User: The target is a Uma2 family endonuclease from Carboxydocella.

Target sequence: MDQQQEKLYTVQDYLDLDEGARVELIGGRFYAMVPAPSRQHQKIIGKLFLNLGNYLTKKGGPCEVYLSPFDVYLSEYDVVQPDLTVICDPAKLSKRGCEGAPDLIIEVVSPSNAAMDYVKKLHLYHQFKVKEYWIVNPQSRKLTRYLLNEDYQYGEPEVYTGGTITFSLFPDLAINLEELFDE

Starting nanobody, numbered sequentially: QVQLQESGGGLVQAGGSLRLSCAASGTIFRYSFMGWYRQAPGKERELVAGIFLLGRTKYADSVKGRFTISRDNAKNTVYLQMNSLKPEDTAVYYCAVPDAGISIEEVDGAYWGQGTQVTVSS

Reply: All structures and outcomes here are computed, with each effect inferred by comparing predicted interfaces rather than measured.

User: What does S32Y in CDR1 do?

Reply: It comes out far ahead in the prediction and becomes the template. The starting nanobody has no reliable placement, whereas Y32 rests against target K92, E99 and G100. The broad ring probably fills space that serine cannot.

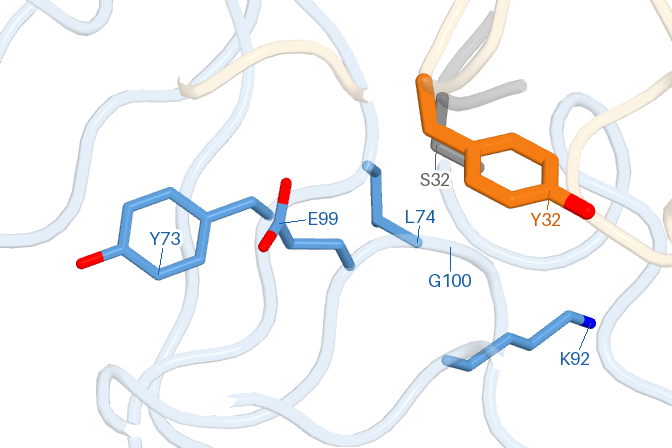
S32Y beside target Y73, K92, E99 and G100, with the old side chain gray, the new one orange and target residues blue. Dashes in these pictures mark polar contacts in a single prediction; the text follows the consensus of the predictions, so the two can differ.

User: What about F52Y+L54W+I102D?

Reply: This mutant falls far behind, with no dependable pose. In the template, F52 meets target A91 and E99, L54 meets target Y73, R96 and E99, and I102 meets target Y152. Extra bulk in CDR2 or charge in CDR3 could be responsible.

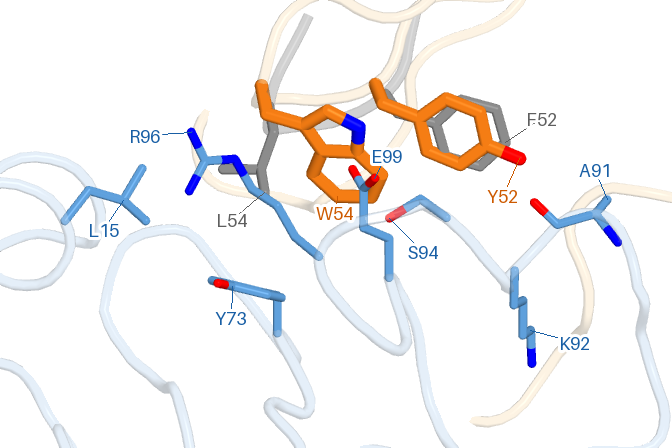
L54W and F52Y overlaid on the earlier pose, near target L15, Y73, A91, R96 and E99.

User: And R30I+L54D?

Reply: The prediction puts it far behind and cannot place it confidently. Isoleucine cannot keep R30's salt bridge to target D78, and aspartate would put negative charge near target E99. Either might unsettle the complex.

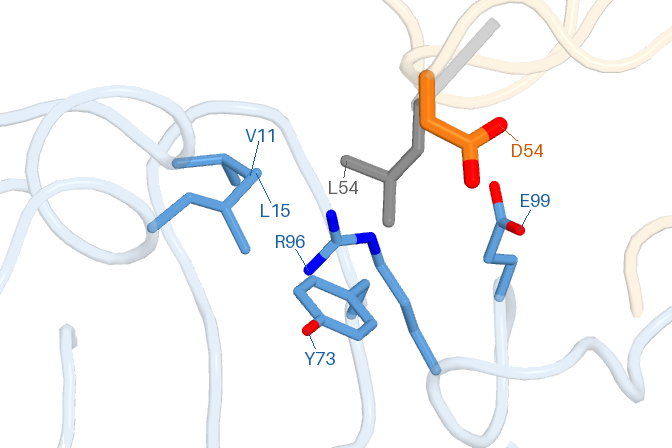
L54D overlaid on the earlier pose, near target Y73, R96 and E99.

User: How does R30I+P98A+D99E fare?

Reply: It also lands far behind, its placement uncertain. R30 again loses its charge, while D99, which forms a salt bridge with target K129, grows longer. P98 has no stable target contact but may shape CDR3. These effects cannot be separated.

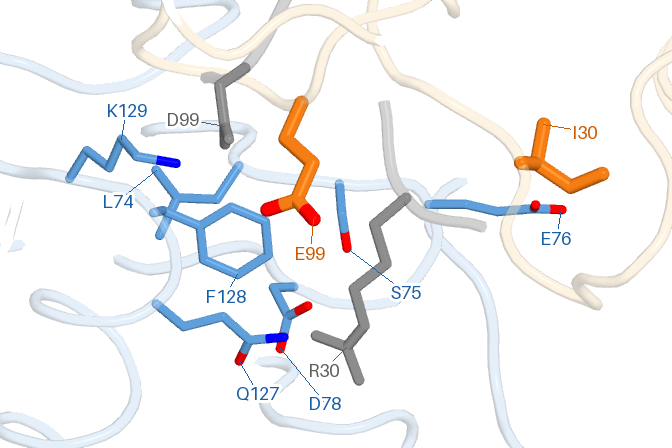
R30I and D99E overlaid on the earlier pose, near target D78, Q127, F128 and K129.

User: What happens with F29S+M34K?

Reply: The pair comes out far ahead and is the new template. F29 had no lasting contact, but S29 sits against target E76 with a hydrogen bond between their backbones. L53 gains a backbone hydrogen bond to target E99, while R30 leaves target F128. A smaller residue may let CDR1 settle closer, though K34, which makes no stable contact, could help indirectly.

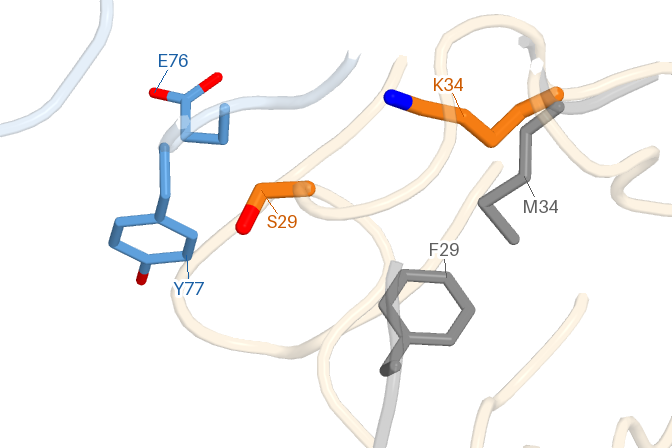
F29S and M34K near target E76 and Y77, with the old binder overlaid on the new pose.

User: What about Y32P+F52T?

Reply: It trails far behind in the prediction. Of Y32's partners, proline keeps only target G100. T52 hydrogen-bonds to target E99 but abandons target A91, and CDR3 loses backbone bonds to target A101 and F128. The new polar contact apparently cannot replace two aromatic rings.

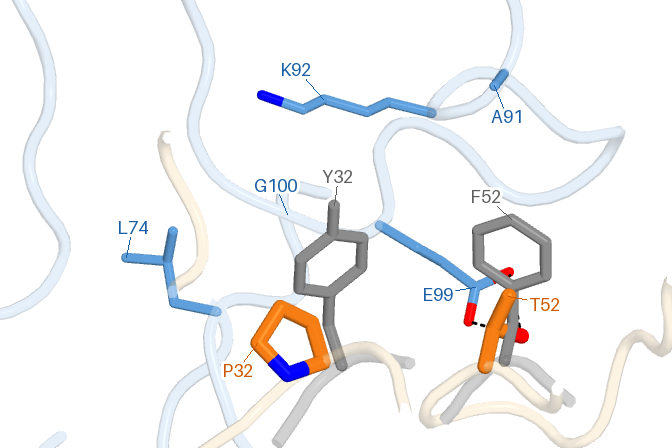
Y32P and F52T near target A91, K92, E99 and G100.

User: And the conservative S29T+L54I+R56K?

Reply: This one is far behind too. T29 and I54 keep their predecessors' contacts, with I54 adding target L15. K56 bonds to the backbone of target A91 and L93 but loses arginine's salt bridge to target E99 and its contact with S94. That loss is a plausible cause, although CDR3 contacts also slip.

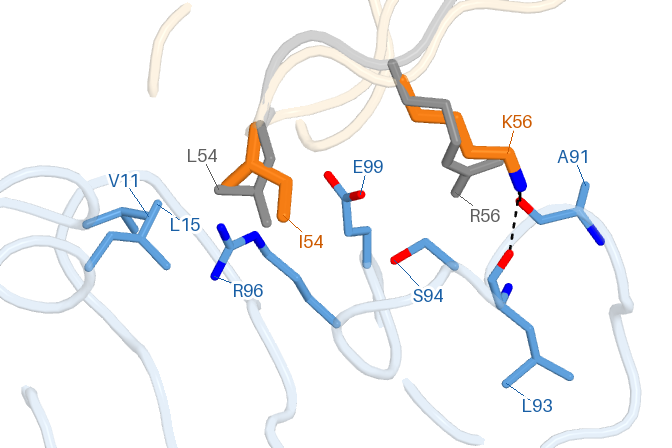
L54I and R56K near target L15, A91, L93, S94 and E99.

User: What does P98V+E105Y+A110L do in CDR3?

Reply: It comes out plainly ahead and becomes the template. None of these positions has a stable target contact before or after, and binder R30 now lies near the like-charged target K129. The contacts do not explain the gain.

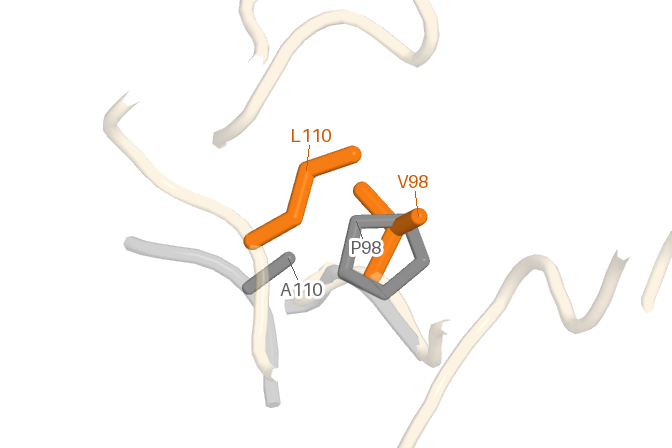
P98V and A110L, with no target residue close enough to draw.

User: How about K58Y?

Reply: The prediction is about level, so the template stays. Neither side chain at this CDR2 position holds a contact with the target, which probably explains the indifference.

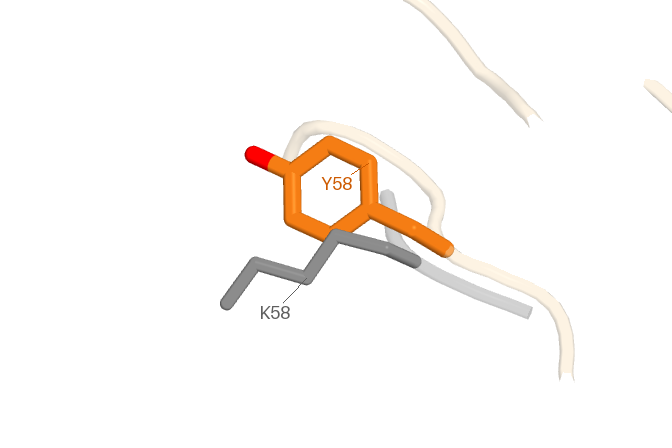
K58Y, with no target residue near enough to show.

User: And S29F+Y32S+I102A?

Reply: The mutant drops far behind. F29 keeps the backbone bond to target E76 but loses serine's close fit against E76 and Y77. S32 only grazes target E99 and G100, and A102 leaves target K129 and Y152. Since Y32S reverses the first gain, it likely contributes.

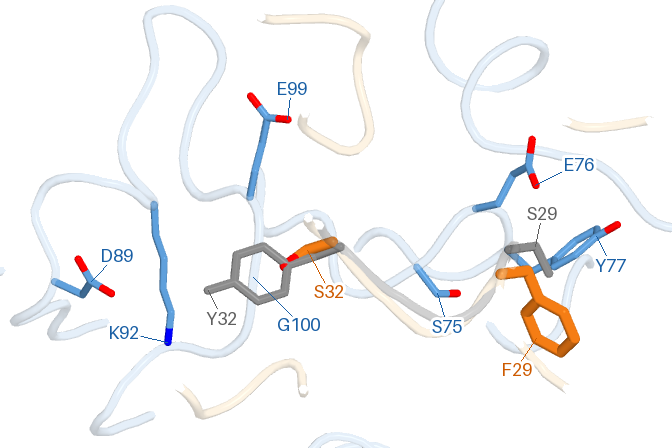
S29F and Y32S near target E76, Y77, K92, E99 and G100.

User: What about I102V alone?

Reply: It comes out about even, and the template is unchanged. Valine gives up target K129 and Y152 and merely brushes K92, so those isoleucine contacts seem dispensable.

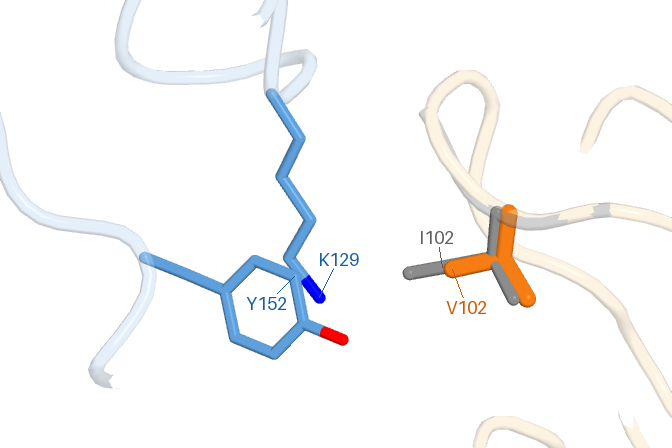
I102V near target K129 and Y152.

User: How does L53V+G101R fare?

Reply: Far behind, in the prediction. V53 trades target Y73 for V11. R101 reaches target K129 and Y152 but loses glycine's backbone bond to target F128. Binder K34, R71 and N73 gain polar contacts with target E76, while F52 leaves target A91, suggesting a shifted pose that the new bonds do not compensate for.

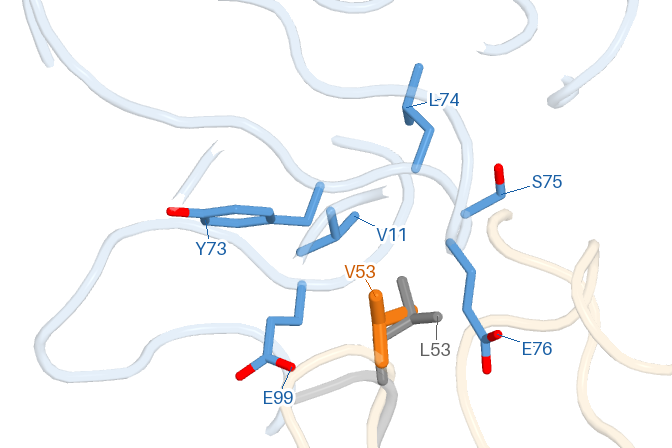
L53V near target V11, Y73, S75, E76 and E99.

User: And R56G+I102V?

Reply: It finishes far behind. Glycine loses R56's salt bridge to target E99, its bond to the A91 backbone and its contact with S94, although binder S103 gains a hydrogen bond to target D89. Because I102V alone changes little, R56G is the likely cause.

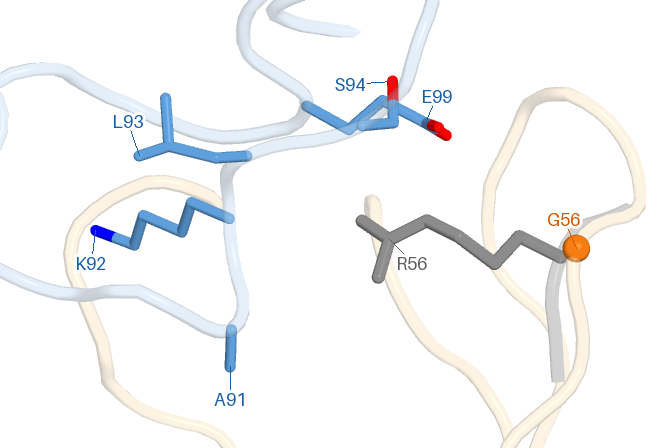
R56G near target A91, S94 and E99.

User: What happens with I28T+G109K?

Reply: The prediction places it plainly ahead, making it the template. Position 28 in CDR1 has no stable contact either way, and K109 in CDR3 only skims target Y152. So little new contact leaves the gain unexplained.

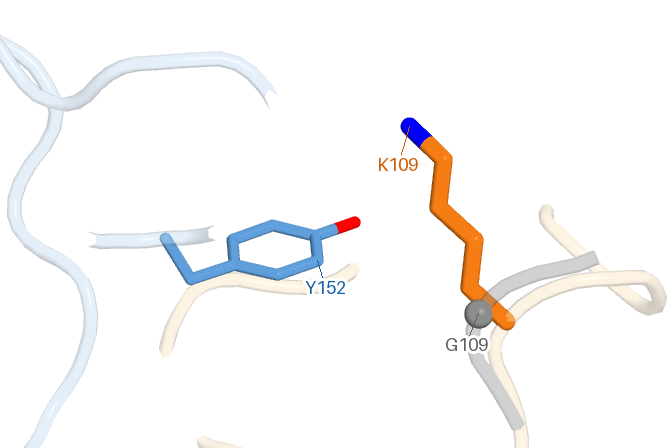
G109K near target Y152.

User: What about S29N+L53Y?

Reply: That mutant comes out far behind. N29 keeps target Y77 but loses the backbone bond to E76. Y53 hydrogen-bonds to target E76 yet gives up Y73, S75 and the backbone bond to E99, and neighboring L54 loses its own bond to target E99. The larger residues may displace both loops.

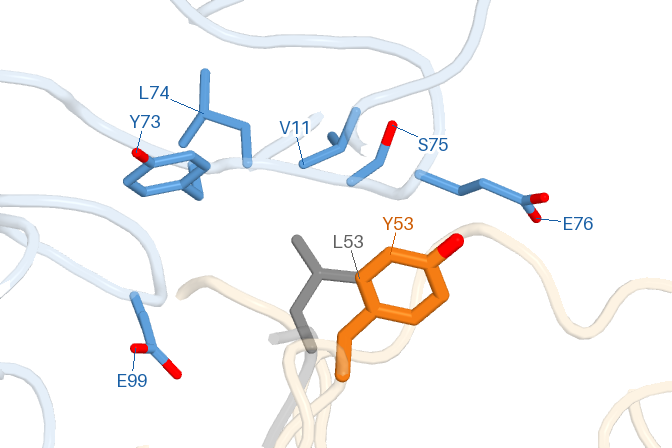
L53Y near target Y73, S75, E76 and E99.

User: And S29F+R30G?

Reply: It is plainly behind in the prediction. F29 leaves target E76 and Y77 for Q127. G30 loses arginine's hydrogen bond to the target Q127 backbone and only grazes S75 and F128. Removing the like charge beside target K129 apparently does not offset these losses.

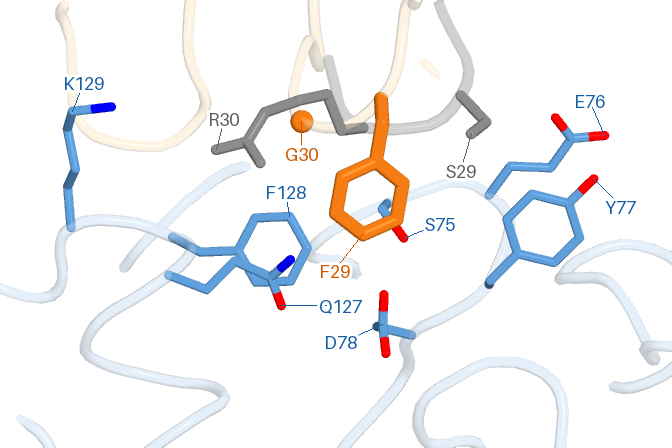
S29F and R30G near target E76, Y77, Q127, F128 and K129.

User: How does R30F+Y32N+S103N do?

Reply: It falls far behind. F30 leans on target F128 instead of bonding to Q127. N32 bonds to the target Y73 backbone but leaves K92, E99 and G100, and N103 bonds to target D89, which serine only brushed. CDR2 also loses contacts with target E99 and R96, so scattered hydrogen bonds again seem a poor substitute for the ring at 32.

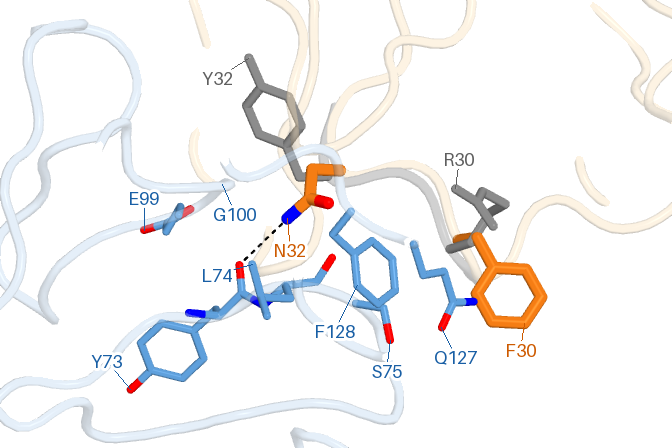
Y32N and R30F near target Y73, E99, G100, Q127 and F128.

User: Which design is best overall, and what does this target want?

Reply: The best carries I28T+F29S+S32Y+M34K+P98V+E105Y+G109K+A110L. It comes out far ahead of the start, with a confidently predicted interface.

Final sequence: QVQLQESGGGLVQAGGSLRLSCAASGTTSRYYFKGWYRQAPGKERELVAGIFLLGRTKYADSVKGRFTISRDNAKNTVYLQMNSLKPEDTAVYYCAVVDAGISIYEVDKLYWGQGTQVTVSS

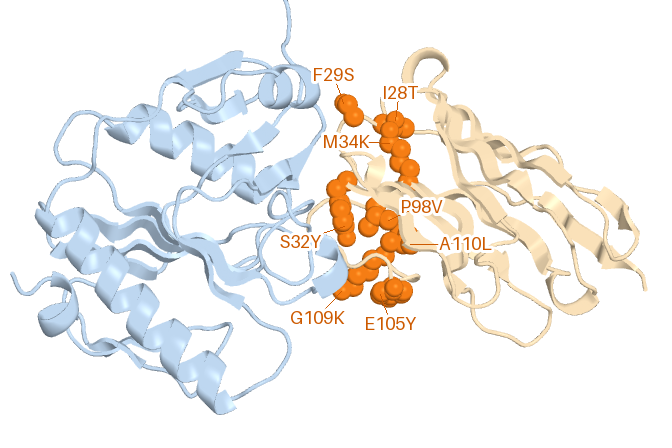
The final complex, with the target pale blue, the binder pale orange and side chains that differ from the start as orange spheres.

The predictions favor a binder that surrounds target E99. The clearest preferences are an aromatic ring at 32, against target K92, E99 and G100, and arginine at 56, pairing with target E99 and the A91 backbone. Alongside them, the hydrophobic F52, L53 and L54 cover target A91, Y73 and R96, with 53 and 54 offering backbone bonds to target E99.

Around that center, they favor a small serine at 29 beside target E76, arginine at 30 toward target Q127, and aspartate at 99 opposite target K129. The compact A100 and G101 let the CDR3 backbone bond to target A101 and F128. Position 58 tolerates tyrosine, and 102 tolerates valine.

The predictions argue against shrinking 32 or 56, enlarging 29 or 101, and resizing or charging the hydrophobic CDR2 residues. Most of those mutations appear only in combination, so their individual costs remain uncertain.